A helical surface that mixes exposed aromatic rings with charged side chains poses a double problem: a binder must cover the nonpolar patches while finding partners for the polar groups it takes away from water. Here that surface belonged to a Fido domain-containing protein from Halobacteria, and the binder was a nanobody. All structures and binding effects described below were predicted by computation, and none was measured.

Target sequence: MSDELPTAKEILATHELVEEHWDLKYRGTRVAAPRLKFKRLLRRVSESEPVYPRAAALLREIATEHYFEDGNKRTAWLTMRDYLDRHGEKPADTGETAVQVMKRIRRFDTEELAIWLVTGDLDHDKLEP

Starting nanobody: EVQLVESGGGLVQPGGSLTLSCAASGSVSSIDDAAWYRQAPGKKRELVAGIDTFGETDYMDSVKGRFTISRDNAKNSVYLQMNSLRAEDTAVYYCAAIVSGSGVRRYWGQGTLVTVSS

Backbone model:
């Protein structure tokens, strides 16, 4: 099965769905040339190995780089979830721990997030306030 | 293909309660984000309540404390418990859901009418 990273257009479309679904007050992108910026993001993501390392990179980059005025974390999760689903995979942890990871996502690097997506394992000390 | 089917609407007196249900069927493993919208005659459709894949919720100000959105992932279902109903809650209520898999897509139900009247 070949790797199927999302396109820049798909990431933008996913964010539009988040904006519409939650009726977000602050909309649109925070960056000039968002399609180009997402193409660069996807090039960086492609430097990781398929599947879980790339899923983790998508999640972290979109959640933390503030491409959008609002909805960054929800867009990041949906984009990562869809990428895994295209490859017949699912994240190991979708419960209360996942909420805490997303709130503190900057504390984890991409490798740690990839392990967490595969196994649910992570350094729980990094979830402390 | 995913289909959302709402149920539970009806006529109720002010101060009464209703529970709306939304069931997803078709080619769906799970719902990611879900919401209830409503539209009264002559008005724009508005977000009433949303619940994300993690169970975190948000509500419009006028329904906070009266309405509760919840989900049952095993049944691919979303609920809206509506208490202390008022005349201004009269509207067609729509379920909306975002589903990931073979693209990220948003689906709408056909709506269920809630009428709050003496």
């Amino acid at each position: 099965m070949s790797d199927e990273l999302p396109t820049a257009k798909e990431i933008l479309a996913t964010h539009e769905l988040v904006e519409e679904h939650w009726d977000l007050k602050y909309r649109g992108t925070r960056v000039a040339a968002p399609r180009l910026k997402f193409k660069r993001l996807l090039r960086r993501v492609s430097e990781s190995e398929p599947v879980y390392p790339r899923a983790a990179a998508l999640l972290r980059e979109i959640a933390t780089e503030h491409y959008f005025e609002d909805g960054n974390k929800r867009t990041a999760w949906l984009t990562m979830r869809d990428y895994l689903d295209r490859h017949g995979e699912k994240p190991a942890d979708t419960g209360e721990t996942a909420v805490q990871v997303m709130k503190r996502i900057r504390r984890f690097d991409t490798e740690e997030l990839a392990i967490w997506l595969v196994t649910g394992d992570l350094d729980h000390d990094k979830l402390e306030p | 293909e995913v289909q959302l089917v709402e149920s539970g609407g009806g006529l109720v007196q002010p101060g009464g309660s209703l529970t709306l249900s939304c069931a997803a069927s078709g080619s769906v493993s799970s719902i990611d984000d879900a919401a209830w919208y409503r539209q009264a005659p002559g008005k724009k459709r508005e977000l009433v309540a949303g619940i994300d894949t993690f169970g975190e919720t948000d509500y419009m100000d006028s329904v906070k404390g009266r309405f509760t959105i919840s989900r049952d992932n095993a049944k691919n279902s979303v609920y809206l418990q509506m208490n202390s109903l008022r005349a201004e809650d009269t509207a067609v209520y729509y379920c909306a859901a975002i589903v990931s898999g073979s693209g990220v897509r948003r689906y709408w139900g056909q709506g269920t009418l809630v009428t709050v009247s003496s």

Numbering runs sequentially along each chain and follows no antibody scheme. In the starting model, the nanobody's CDR1 loop met the target's His21, Trp22 and Arg81, while CDR2 reached the target's Arg74 and a hydrophobic patch around Trp77. CDR3 lay across the target's Leu17, Glu20 and Asp82. This nanobody was the initial working design, and each mutant was built from, and compared with, the working design of the moment.

The first mutant carried Arg106→His in CDR3, where the arginine had formed a salt bridge with target Glu20 and rested against Leu17 and His21. Predicted affinity decreased sharply. The histidine touched only target His21, hydrogen-bonding to it, and binder Ser30 lost its bond to target Arg81. A shorter, mostly neutral side chain apparently covered too little in this setting.

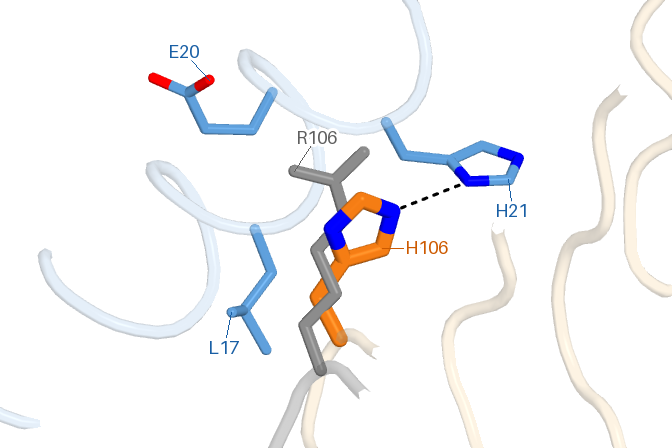
Arg106→His beside target Leu17, Glu20 and His21, with the old side chain gray, the new one orange and target residues blue. These views use one predicted model apiece and draw its polar contacts as dashes; only those that persist from model to model count as bonds in the text.

Asp32→Leu and Arg106→Leu together replaced the salt-bridge partners of target Arg81 and Glu20. The mutant ranked far lower. It could not be placed reliably on the target, so losing both charge pairs is only a plausible explanation.

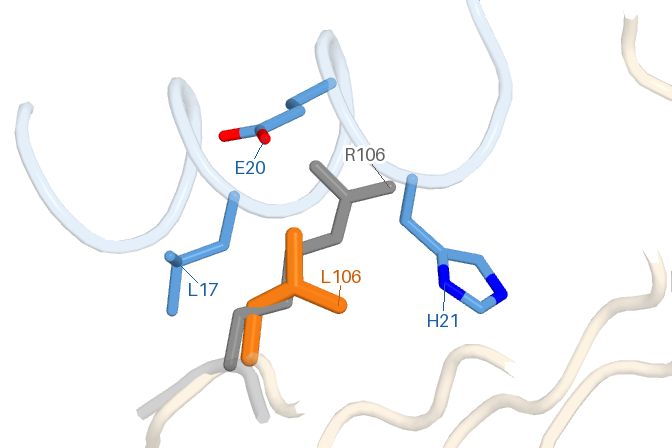
Arg106→Leu with target Leu17, Glu20 and His21.

Ser30→Ala removed a CDR1 hydroxyl that had hydrogen-bonded to target Arg81. The replacement was predicted to be neutral and was not kept. Alanine made no lasting contact, suggesting that the bond was dispensable, perhaps because binder Asp32 already paired with that arginine.

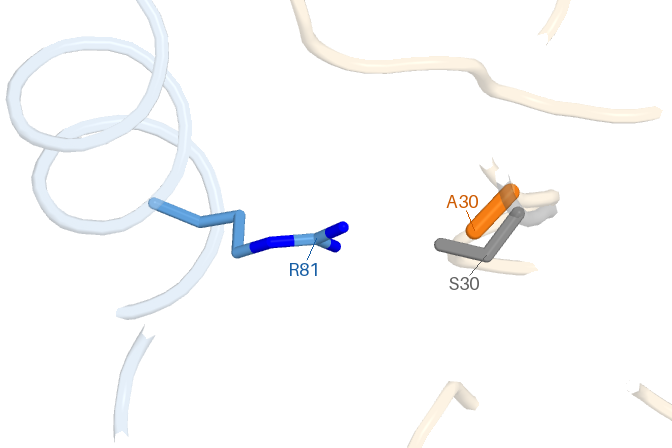
Ser30→Ala near target Arg81.

Next, Val104→Leu accompanied Arg106→His. The valine had sat against target Thr14, Leu17 and Asp82, near the arginine's bridge to Glu20. The modelled interface deteriorated. Leucine met target Leu78 and Asp82, histidine reached only His21, and the backbones of binder Gly101 and Gly103 lost their hydrogen bonds to target Asp82, suggesting a displaced loop.

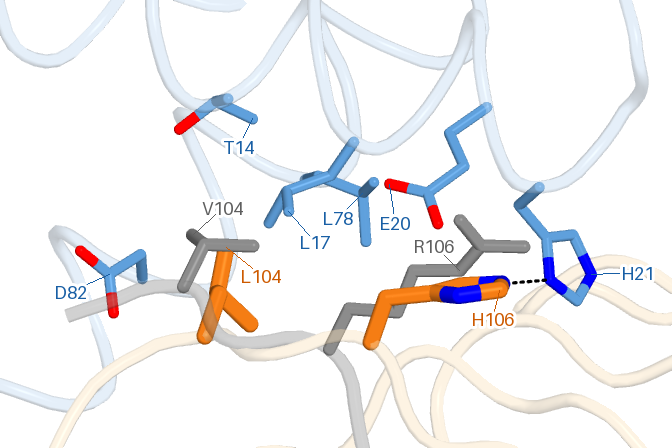
Val104→Leu and Arg106→His among target Leu17, Glu20, His21, Leu78 and Asp82.

Asp32→Leu was then paired with Phe54→Tyr in CDR2. The aspartate had touched target Leu78 and Arg81, and the phenylalanine had nestled among target Trp77, Ala98, Val99 and Met102. This combination was predicted to be deleterious. Leucine kept both neighbours without the salt bridge, tyrosine lost Ala98, and both CDR3 glycines released target Asp82. A hydroxyl may suit that nonpolar patch poorly, although neither replacement was tested alone.

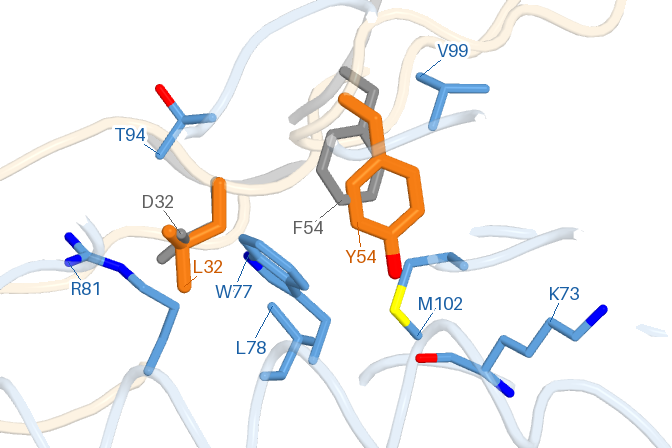
Phe54→Tyr and Asp32→Leu with target Trp77, Leu78, Arg81, Val99 and Met102.

Ser100→Asn and Val104→Leu altered two CDR3 residues, the serine lying against target Arg81 and Asp82 and the valine against Thr14, Leu17 and Asp82. A large decrease in predicted affinity followed. Asparagine touched only target Asp85 and leucine only Leu17, and both glycine bonds to target Asp82 disappeared. The larger side chains probably unseated the loop.

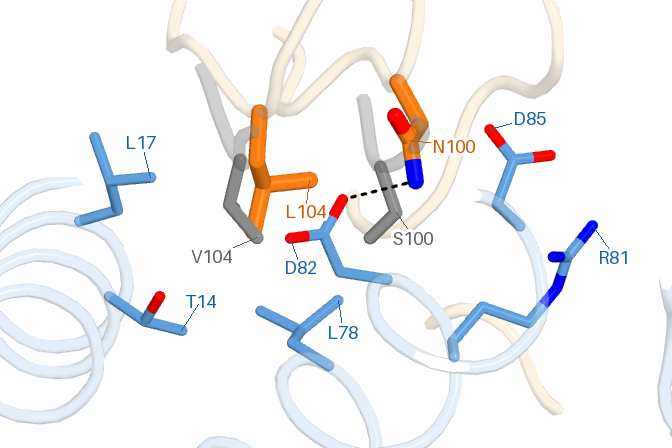
Val104→Leu and Ser100→Asn near target Thr14, Leu17, Arg81, Asp82 and Asp85.

Asp32→Met and Glu56→Phe exchanged two acids, one bridged to target Arg81 and the other leaning on target Val99. The ranking was essentially unchanged, and the working design stayed. Methionine lay along target Leu78 and Arg81, while phenylalanine merely grazed Trp22 and Arg74. Flexible nonpolar packing may have offset the missing salt bridge.

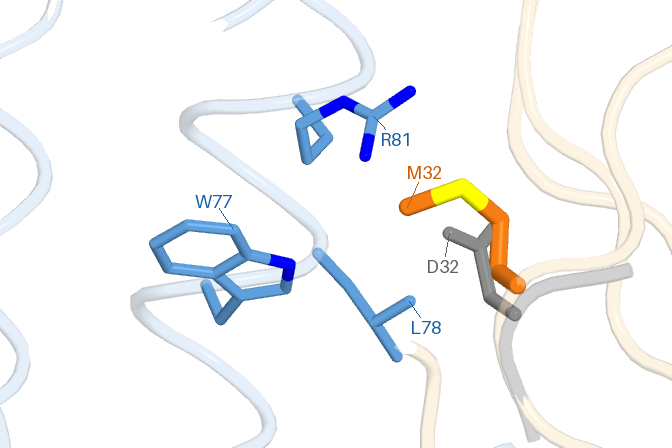
Asp32→Met beside target Trp77, Leu78 and Arg81.

Ala96→Ser added a hydroxyl at the base of CDR3, where alanine had just brushed target His21. The mutant ranked lower. Serine made the same faint contact, but binder Gly101 and Gly103 no longer bonded to target Asp82, hinting at an indirect effect on loop shape.

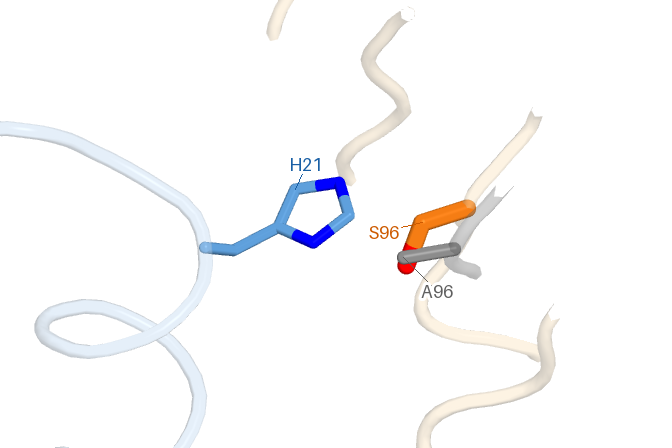
Ala96→Ser near target His21.

Asp33→Gly came with Glu56→Asp. The original aspartate had pressed against target His21 and Trp22, hydrogen-bonding to the latter, and the glutamate had touched target Val99. Predicted affinity decreased. Glycine scarcely reached the two rings, and the shortened acid found no stable partner. New bonds elsewhere, to target Arg81 and Asp85, apparently could not compensate.

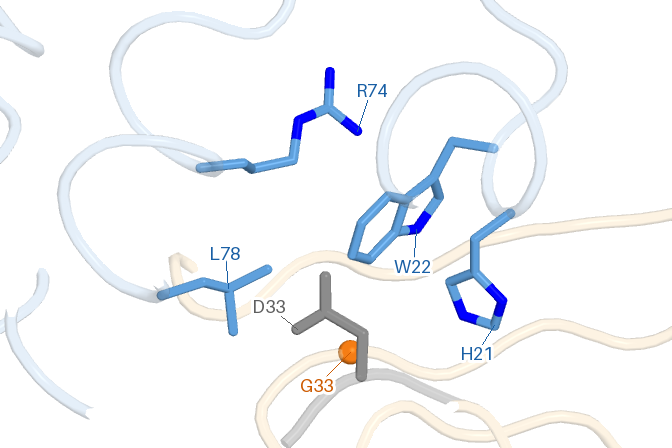
Asp33→Gly with target His21, Trp22, Arg74 and Leu78.

Another mutant combined Asp52→Glu with Gly101→Tyr. The aspartate had touched target Trp22 and paired with Arg74, while the glycine backbone had bonded to target Asp82. The pair was predicted to be deleterious. Glutamate preserved the salt bridge, but tyrosine made no persistent contact, and binder Val104 left target Thr14. The cost may therefore have arisen in CDR3, though the replacements were not separated.

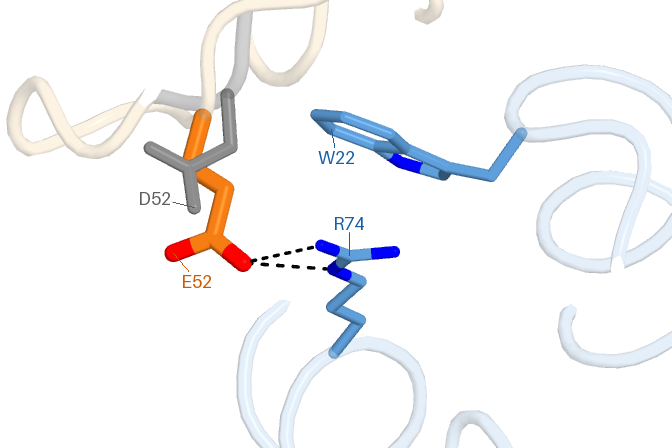
Asp52→Glu beside target Trp22 and Arg74.

Gly103→Ser changed the other glycine whose backbone bonded to target Asp82. Predicted affinity decreased greatly, and no dependable binding arrangement emerged. Glycine allows backbone angles that strain other residues, and this turn may have needed them.

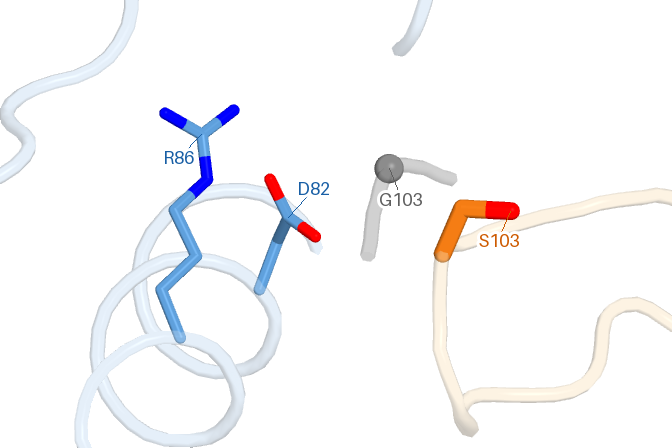
Gly103→Ser near target Asp82 and Arg86.

Gly101→Thr and Arg106→His replaced the residues that had supplied a backbone bond to target Asp82 and the salt bridge to Glu20. The mutant ranked higher and became the working design. Threonine only skimmed target Asp85, but histidine now lay against target Leu17, Glu20 and His21, hydrogen-bonding to the last. Since the histidine alone had ranked far lower, the threonine made the difference in this pairing, possibly by adjusting the loop so that the ring sat better.

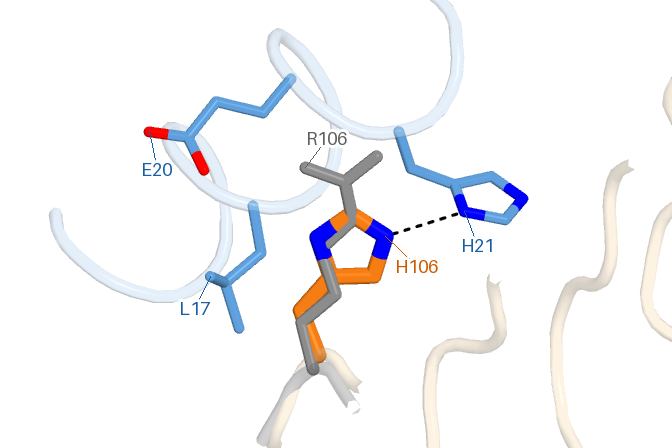
Arg106→His with target Leu17, Glu20 and His21.

On that background, Thr53→Met and Val104→Trp enlarged a threonine touching target Trp77 and a valine set against target Leu17 and Asp82. The result ranked far lower. With no trustworthy placement to inspect, crowding at either position remains a conjecture.

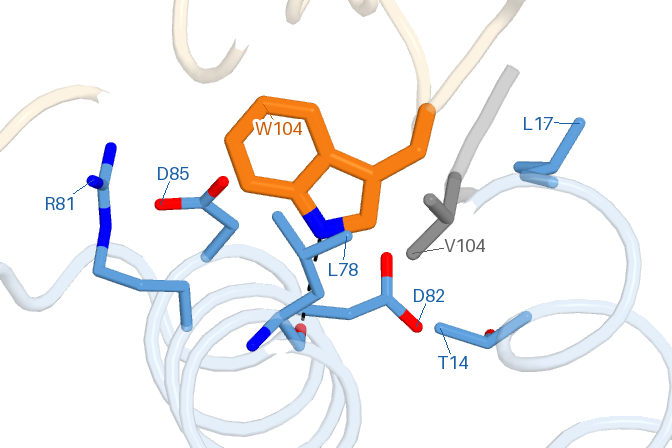
Val104→Trp among target Thr14, Leu17, Leu78 and Asp82.

Ser29→His and Ser100→Leu replaced two serines with only glancing contacts, both near target Arg81 and Asp85. The modelled interface improved, and both replacements were carried forward. The new histidine hydrogen-bonded to target Asp85, and leucine settled against target Arg81 and Asp82. Binder His106 and Trp108 gained bonds to target Glu20, although binder Gly103 lost its bond to target Asp82. The longer side chains probably spanned gaps that serine could not, but their separate contributions are unknown.

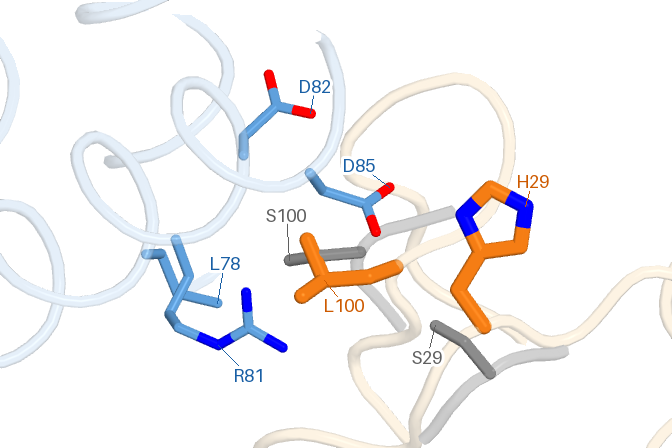
Ser100→Leu and Ser29→His with target Leu78, Arg81, Asp82 and Asp85.

Asp32→Leu and Phe54→Tyr were then applied to this working design, in which the aspartate touched target Leu78 and the phenylalanine occupied the target's Trp77 patch. Predicted affinity decreased steeply. The nanobody sat differently, with tyrosine against target Arg40 and leucine lacking a consistent partner. This suggested that at least one original residue helped to fix the orientation.

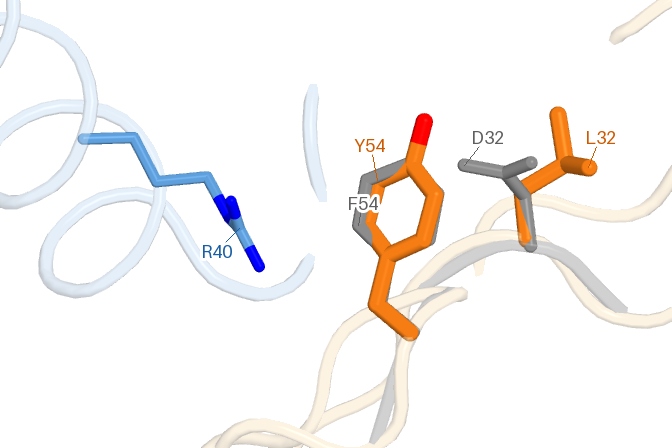
Phe54→Tyr and Asp32→Leu with target Arg40, the old binder superimposed on the new pose.

Thr53→Gly removed a CDR2 side chain that had leaned on target Trp77. Predicted affinity increased, making this the working design. The glycine backbone hydrogen-bonded to that tryptophan, while binder Asp52 and Phe54 gained packing against target Arg74 and Lys73, respectively. Binder Asp32 regained its bridge to target Arg81, though the two hydrogen bonds to target Glu20 vanished. Less bulk probably let CDR2 approach more closely.

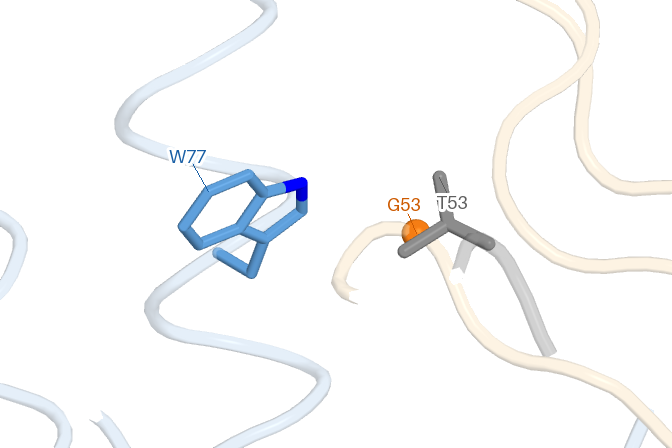
Thr53→Gly beside target Trp77.

Arg105→Gly stripped the side chain from a CDR3 residue that had hardly reached target Leu17. It was predicted to be strongly deleterious. Glycine held no regular contact, but so small a loss does not explain the outcome. Added loop flexibility or the missing charge might have mattered.

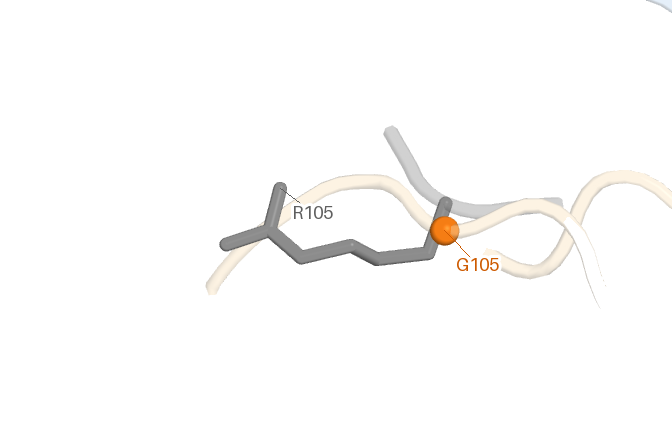
Arg105→Gly, with the old binder superimposed on the new pose and no target residue near enough to draw.

Val104→Ile added one carbon to a side chain touching target Leu17 and Asp82. Predicted affinity held about level, and valine was retained. Isoleucine also reached target Thr14, but binder His106 lost contact with target Leu17, so gains and losses may have cancelled.

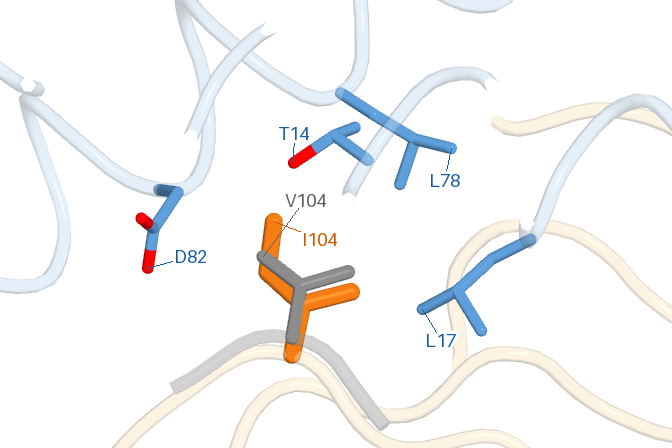
Val104→Ile among target Thr14, Leu17, Leu78 and Asp82.

The best design overall carried Ser29→His, Thr53→Gly, Ser100→Leu, Gly101→Thr and Arg106→His. It ranked far higher than the starting nanobody, and its interface was modelled with confidence.

Final nanobody: EVQLVESGGGLVQPGGSLTLSCAASGSVHSIDDAAWYRQAPGKKRELVAGIDGFGETDYMDSVKGRFTISRDNAKNSVYLQMNSLRAEDTAVYYCAAIVLTSGVRHYWGQGTLVTVSS

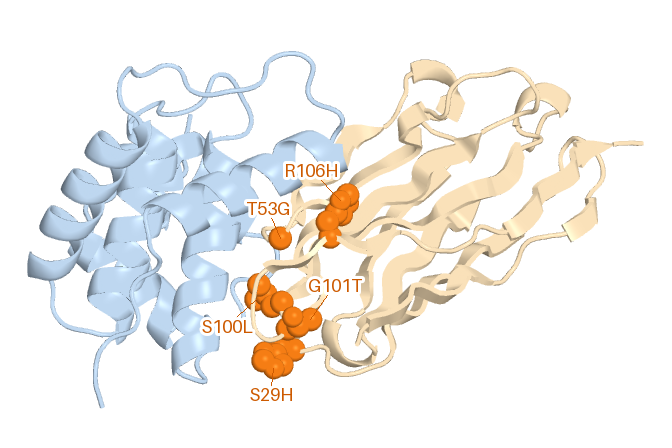
The final complex, with the target pale blue, the binder pale orange and side chains that differ from the start as orange spheres.

For this target, the predictions favored a compact CDR2: an acid at binder position 52 for target Arg74, glycine at 53 to offer its backbone to target Trp77, and phenylalanine at 54 for the adjoining hydrophobic patch. Binder Asp33, Tyr37, Leu47 and Ile98 surrounded the target's His21 and Trp22. Along the target helix bearing Arg81, Asp82 and Asp85, the favored binder combination was a hydrogen-bonding His29, an acidic Asp32 and a nonpolar Leu100. In CDR3, the models preferred a small branched residue, valine or isoleucine, at 104, and favored histidine at 106 only alongside Thr101.

The predictions argued against serine at binder positions 96 and 103 and glycine at 105. Less directly, because the evidence came from paired replacements, they also disfavored glycine at 33, leucine at 32, tyrosine at 54, and leucine or tryptophan at 104. Preserving the shape of CDR3 appeared to matter even where its side chains hardly met the target.